Mutations in an antibody Fv against a DeoR-type helix-turn-helix protein

Target, an HTH deoR-type domain-containing protein from Eubacteriales: MSPSERRSAILRLLCKRRHETATNLAEEFGVSERTIRADLVILSCYYPIQVLRGRYGGGASLPNWFHMESKTLSPKQEALLRKLRGTLDGDDLQVLNSILAQFALYWEYR

Starting Fv: VH: QVQLQESGPGLVKPSETLSLTCTVSGFSVSRGYWHWVRQAPGKGLEWLGVIDSGGSTGYNTPFTSRLTISVDTSKNQFSLKLSSVTAADTAVYYCARGMGNIIVHWGQGTLVTVSS VL: EIVLTQSPDFQSVTPKEKVTITCRASQSVSIFLHWYQQKPDQSPKLLIKHASTLESGIPSRFSGSGSGTDFTLTINSLEAEDAATYYCQQGFSGPLTFGQGTKLEIK

Predicted complex (target, then binder):
Amino acid sequence: MSPSERRSAILRLLCKRRHETATNLAEEFGVSERTIRADLVILSCYYPIQVLRGRYGGGASLPNWFHMESKTLSPKQEALLRKLRGTLDGDDLQVLNSILAQFALYWEYR
Amino acid sequence: QVQLQESGPGLVKPSETLSLTCTVSGFSVSRGYWHWVRQAPGKGLEWLGVIDSGGSTGYNTPFTSRLTISVDTSKNQFSLKLSSVTAADTAVYYCARGMGNIIVHWGQGTLVTVSS
Amino acid sequence: EIVLTQSPDFQSVTPKEKVTITCRASQSVSIFLHWYQQKPDQSPKLLIKHASTLESGIPSRFSGSGSGTDFTLTINSLEAEDAATYYCQQGFSGPLTFGQGTKLEIK
Repeated sequence: MSPSERRSAILRLLCKRRHETATNLAEEFGVSERTIRADLVILSCYYPIQVLRGRYGGGASLPNWFHMESKTLSPKQEALLRKLRGTLDGDDLQVLNSILAQFALYWEYR
Repeated sequence: QVQLQESGPGLVKPSETLSLTCTVSGFSVSRGYWHWVRQAPGKGLEWLGVIDSGGSTGYNTPFTSRLTISVDTSKNQFSLKLSSVTAADTAVYYCARGMGNIIVHWGQGTLVTVSS
Repeated sequence: EIVLTQSPDFQSVTPKEKVTITCRASQSVSIFLHWYQQKPDQSPKLLIKHASTLESGIPSRFSGSGSGTDFTLTINSLEAEDAATYYCQQGFSGPLTFGQGTKLEIK
């Protein structure tokens, strides 16, 4: 398992558990606590991970409001929104286009 | 090094409570994740639930109303209580230590028979 | 609930042959798929964690692969002692679930 794959797995575990110690993560991934702490520091640069000090070599927590899953529109949802584009203008059309740009998987803007 | 041993009655009457204790040696029960898994005779493995070091529990859906997992740190034990048992609860019951949700150390298992 | 479906349910195999067991998840479990071996009248034993990481003390003839929904356990050059039932288990999302098991017998 590469360091990048391990950091991705740690993030996914924190999204489920919300809190974990460096000791437990080190055992689970078969690496040193020092390696886990380095991983947590790197992850904290990109995600709202709080790096914790204390017993078991510290750890990390992730706030309950944070979720990794990127929501995308289903094909049916996207088709409905594209159909509705033709009925809108002005600010409403601009907002609908921004929704498509942000959440449609293969959005092509014209 | 880490060893787990189930103990408790091998025979339980229908409608009563099945109660098992797991004694842990070589590791502190106040750390890690502690699972119960069962296996009906000739059948596959069924996860029952887990308790973590903070005392938080997770139970398998069919058992949420009847299952209690608890920890006794003074005895280095964790335990299972399953209420209102029927013949369908006859199984070998395993206690286990998890590295999170990876089950790494298993007890030897104890057969519990639910019968009049 | 994430359902794990193993294939085959049963296989009779000649020693020294290659054996492949598959596990398919009803939804993605990322790499959080683990393999266990259970010999008759024994407790299960962890073989492989995180889809492909061999547990300490497990012979190198065992290997695992996959991510997401499709996973494979491979036994290269089967030994007589490998006669057992094999289970996959997902640890991604509660409730934790096991596959139905694959029983291997030696001819």

The site was mostly helical. Target A9, L13 and F29 offered hydrophobic surface, R12, K16 and R17 carried positive charge, and E27 and E28 formed an acidic patch, with E20 on a strand and M1 in a loop.

Binder residues are marked HC (heavy chain) or LC (light chain) and numbered sequentially along each chain. In the starting Fv, HC Y33 lay against target E20 and hydrogen bonded to it, while HC R97, M99 and I102 met the acidic patch. LC F32 covered target A9, R12 and L13, LC H50 sat against target M1, E28 and F29, and LC F92 rested on target K16.

All structures and effects described here were computed, not measured. Each candidate was made from, and compared with, the best design so far, called the parent.

1. The HC M99→K mutation sharply reduced predicted affinity for the target. This CDR-H3 methionine had lain against target E27 and E28, and with lysine no reliable binding pose emerged. A positive charge beside glutamates looks attractive, but methionine may have been fitting against their nonpolar stems, where a charged amine would be costly to bury.

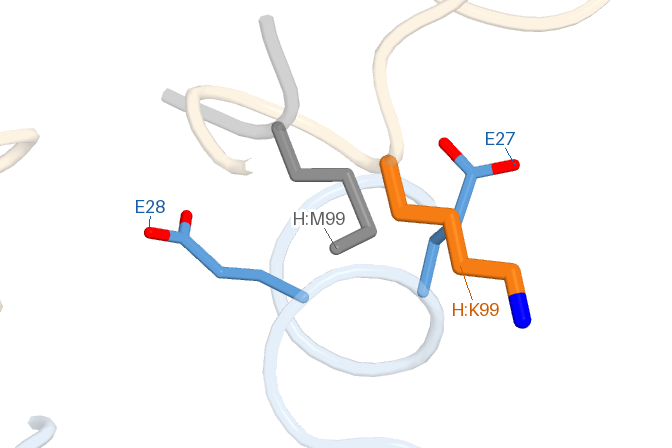
HC M99→K, with the old side chain in gray, the new one in orange and target E27 and E28 in blue. Dashes in these pictures mark polar contacts in a single prediction; a bond that most other predictions lack is treated as absent in the text.

2. With LC S30→Y in CDR-L1, predicted binding went down. Serine had only grazed target R12, whereas tyrosine packed against it and formed a hydrogen bond. The pose also shifted: HC Y33 gained a hydrogen bond to target N24 and the LC G91 backbone gained one to target R17, but packing was lost between HC Y33 and target E20, HC M99 and target E28, and LC F32 and target R12. The new contacts apparently did not repay those losses.

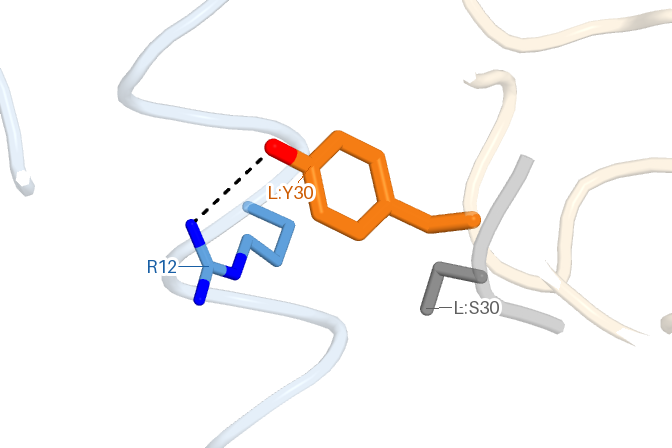
LC S30→Y beside target R12.

3. Making HC R31→N left the parent as by far the better predicted binder. This CDR-H1 arginine had no consistent contact with the target, yet the candidate could not be placed with confidence. The contacts did not explain this.

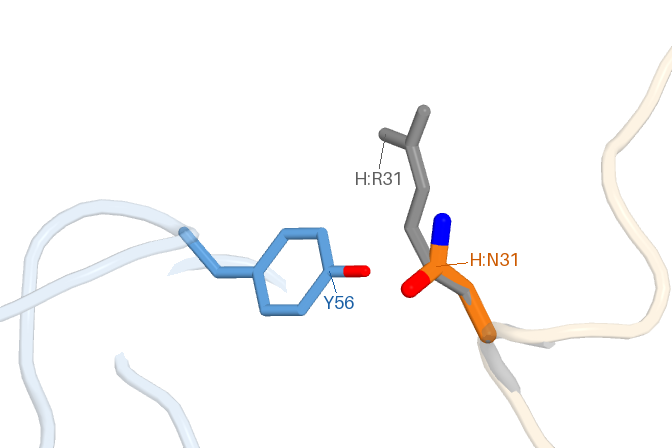
HC R31→N, laid onto the parent's pose, with target Y56.

4. For HC M99→H/LC S93→F, predicted binding was lower. The methionine had packed against target E27 and E28, while the CDR-L3 serine only brushed target K16. The candidate gave no dependable pose, and the effects of the two new rings could not be separated.

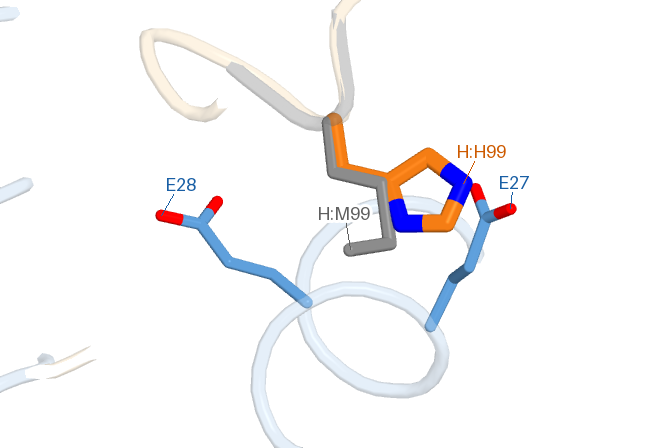
HC M99→H, laid onto the parent's pose, with target E27 and E28.

5. The HC M99→R mutation greatly reduced modelled affinity. Methionine's packing against target E27 and E28 gave way to an uncertain pose. As with lysine, this suggested that nearby acids were not enough to make the position suit a cation.

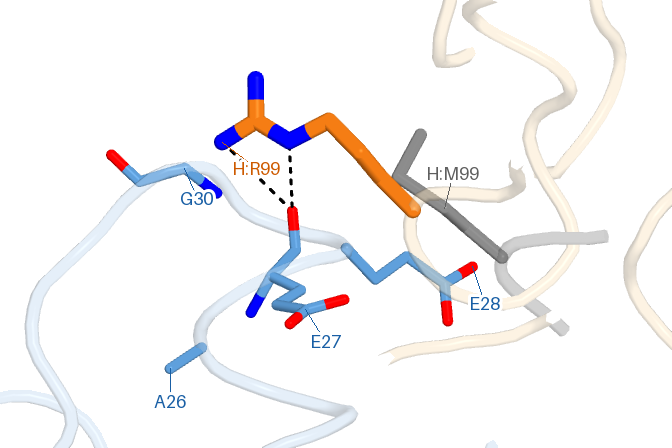
HC M99→R with target A26, E27, E28 and G30.

6. With LC F92→D in CDR-L3, predicted binding went up. Phenylalanine had simply leaned on target K16. Aspartate formed salt bridges with target R12 and K16, and both its backbone and neighboring LC S93 hydrogen bonded to that lysine. A carboxylate seemed to suit this basic patch better than a hydrophobic ring, and the candidate became the parent.

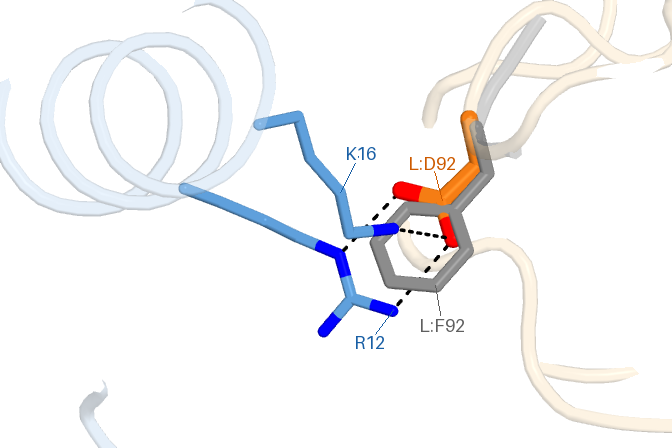
LC F92→D with target R12 and K16.

7. Making HC G100→E left the parent far ahead in predicted binding. The CDR-H3 glycine had made glancing contact with target R17 and E28, and no trustworthy pose emerged with glutamate. Crowding, repulsion from target E28 or loss of glycine's backbone freedom could each have contributed.

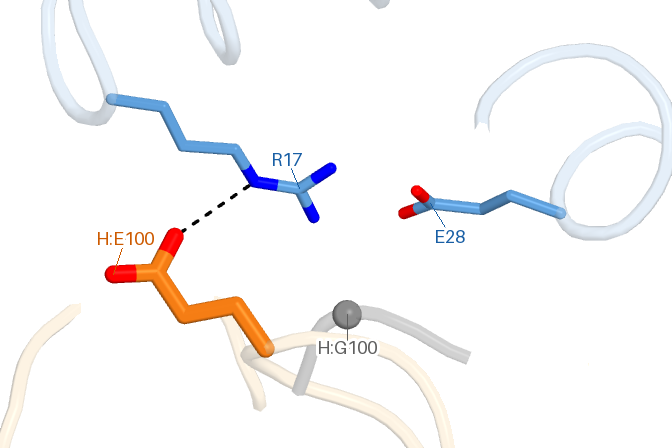
HC G100→E with target R17 and E28.

8. For HC N101→Y/HC V104→L, both in CDR-H3, predicted binding was higher. Tyrosine only brushed target R17, as asparagine had, and leucine just reached target E27, where valine had made no lasting contact. The clearer changes lay elsewhere: framework residue LC K49 gained a hydrogen bond to the backbone of target E28, and LC H50 also bonded to that glutamate. The pair may have helped the Fv settle around it, though neither mutation was tested alone. Both were carried forward.

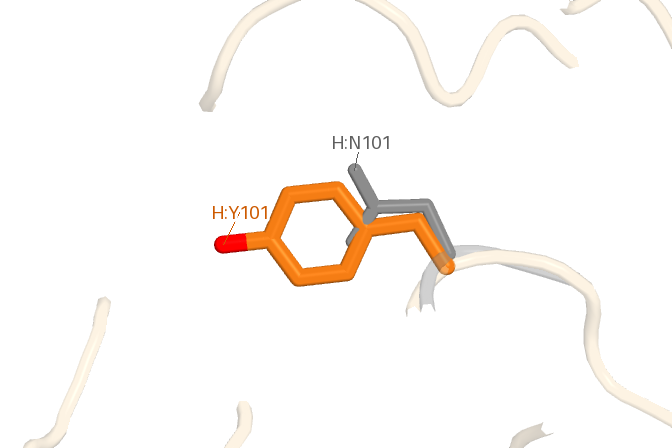
HC N101→Y, with no target residue close enough to be drawn.

9. The HC M99→R mutation, made in this newer parent, strongly reduced predicted affinity. Arginine kept the packing against target E27 but not E28, which also lost its contact with HC I102 and its hydrogen bonds with LC K49 and H50. A new hydrogen bond from the LC S28 backbone to target R12 apparently fell well short of compensating.

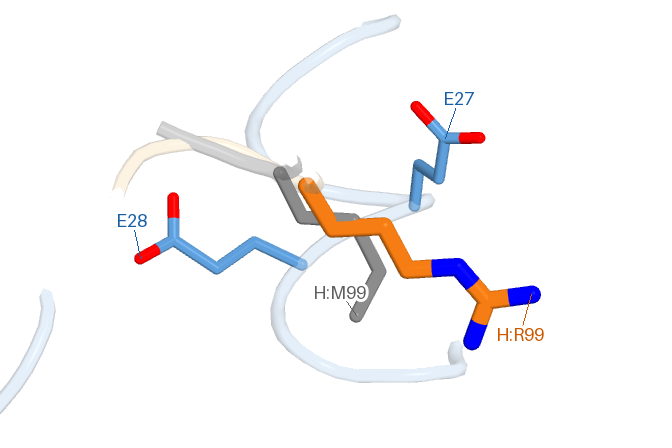
HC M99→R with target E27 and E28.

10. With HC R97→N in CDR-H3, predicted binding went down steeply. Arginine had formed a salt bridge with target E27, while the shorter, neutral asparagine held no stable contact. HC I102, LC K49 and LC H50 lost the same interactions with target E28 as in candidate 9, and the LC S28 bond appeared again. The salt bridge probably helped anchor the loop over the whole acidic patch.

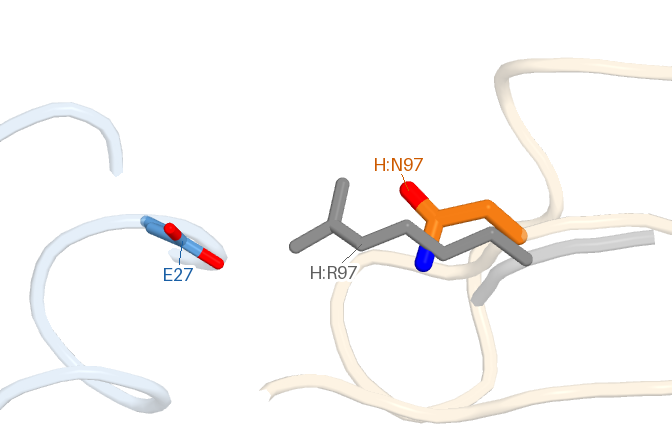
HC R97→N with target E27.

11. Making HC Y33→E left the parent as much the stronger predicted binder. The CDR-H1 tyrosine had given target E20 both packing and a hydrogen bond, and the candidate had no reliable pose. Removing the ring and setting one carboxylate near another were both plausible causes.

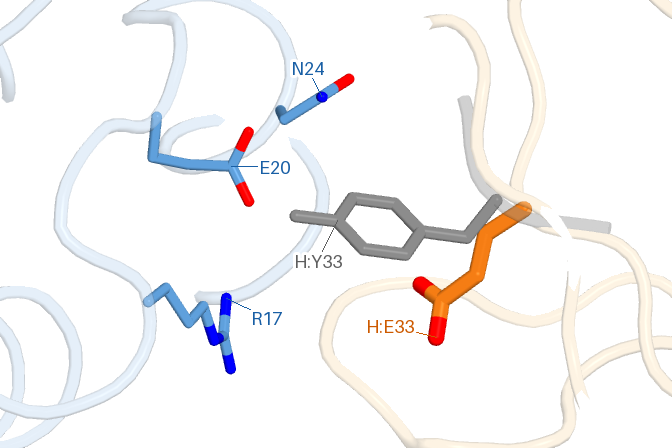
HC Y33→E with target R17, E20 and N24.

12. For HC Y101→I, predicted binding was much lower. Both side chains only skimmed target R17, but LC I31 lost its packing against target A9 and LC H50 lost its hydrogen bond to target E28. Because HC L104 stayed, position 101 evidently mattered in itself. A β-branched side chain may have supported the loop's shape less well than tyrosine did.

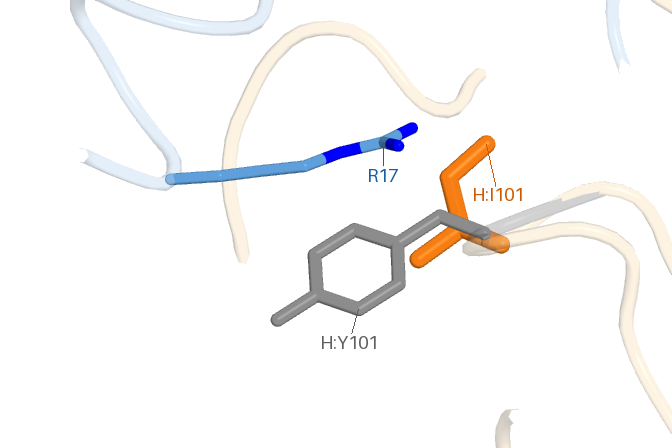
HC Y101→I with target R17.

13. The HC M99→N mutation reduced predicted affinity. Asparagine packed against target E27 but no longer against E28, and the LC K49 bond to that residue's backbone disappeared, although LC S28 bonded to target R12. The penalty was milder than with arginine or lysine, consistent with a position that preferred a long nonpolar side chain and tolerated positive charge least.

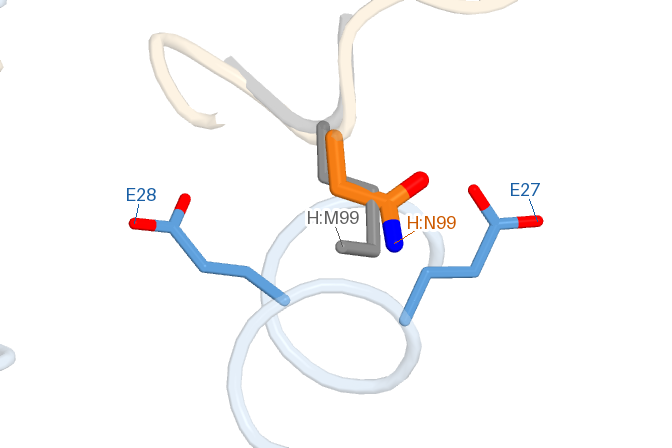
HC M99→N with target E27 and E28.

14. With LC G94→I in CDR-L3, predicted binding went up. Neither residue made a persistent target contact. The LC S28 backbone gained its hydrogen bond to target R12, but that had also appeared in poorer candidates, so it was an incomplete explanation. Replacing glycine may have stiffened the loop carrying LC D92 and S93. This candidate became the parent.

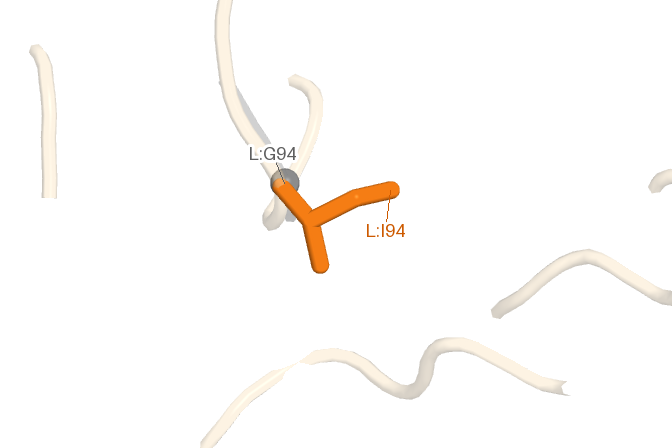
LC G94→I, with no target residue near enough to be drawn.

15. Making HC R31→K roughly matched the parent in predicted binding. Neither side chain engaged the target consistently. Set beside the asparagine result, this hinted that length or positive charge mattered here, although the parents differed. The arginine was kept.

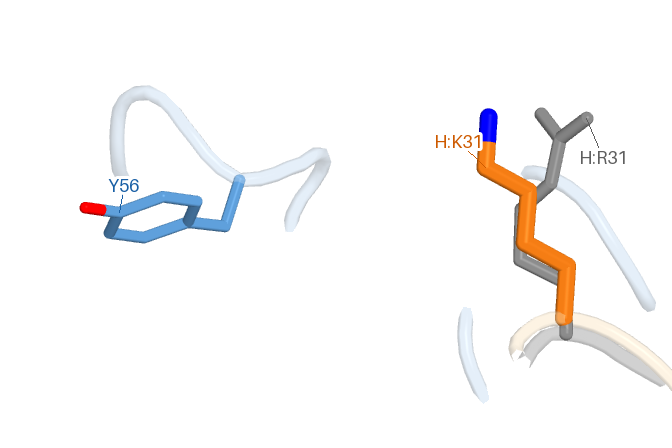
HC R31→K with target Y56.

The best design was candidate 14, carrying HC N101→Y/HC V104→L/LC F92→D/LC G94→I. It had a confidently modelled interface and was predicted to bind far better than the starting Fv.

Final Fv: VH: QVQLQESGPGLVKPSETLSLTCTVSGFSVSRGYWHWVRQAPGKGLEWLGVIDSGGSTGYNTPFTSRLTISVDTSKNQFSLKLSSVTAADTAVYYCARGMGYIILHWGQGTLVTVSS VL: EIVLTQSPDFQSVTPKEKVTITCRASQSVSIFLHWYQQKPDQSPKLLIKHASTLESGIPSRFSGSGSGTDFTLTINSLEAEDAATYYCQQGDSIPLTFGQGTKLEIK

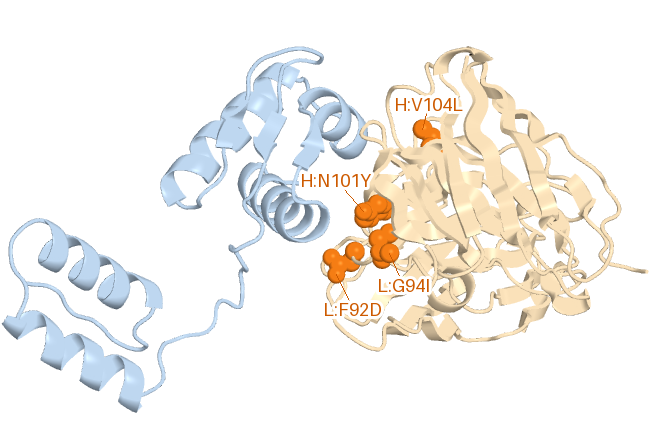
The whole final complex, with the target in pale blue, the binder in pale orange and the side chains that differ from the start as orange spheres.

At the target's acidic residues, the predictions favored tyrosine at HC 33 for target E20, arginine at HC 97 for target E27, and nonpolar packing from HC M99 and I102 around target E28, supported by hydrogen bonds from LC K49 and H50. At the basic residues, they favored aspartate at LC 92 for target R12 and K16, assisted by LC S93, and tyrosine at HC 101, which packed against target R17 in the final model. LC I31 and F32 supplied hydrophobic cover for target M1, A9 and L13, and isoleucine was preferred to glycine at LC 94 despite making no steady contact.

The predictions argued against polar and especially cationic replacements at HC 99, glutamate at HC 33 or 100, asparagine at HC 31 or 97, isoleucine at HC 101 and a bulky tyrosine at LC 30. Overall, they favored complementary charge where it formed a salt bridge, with the packing around target E28 left intact.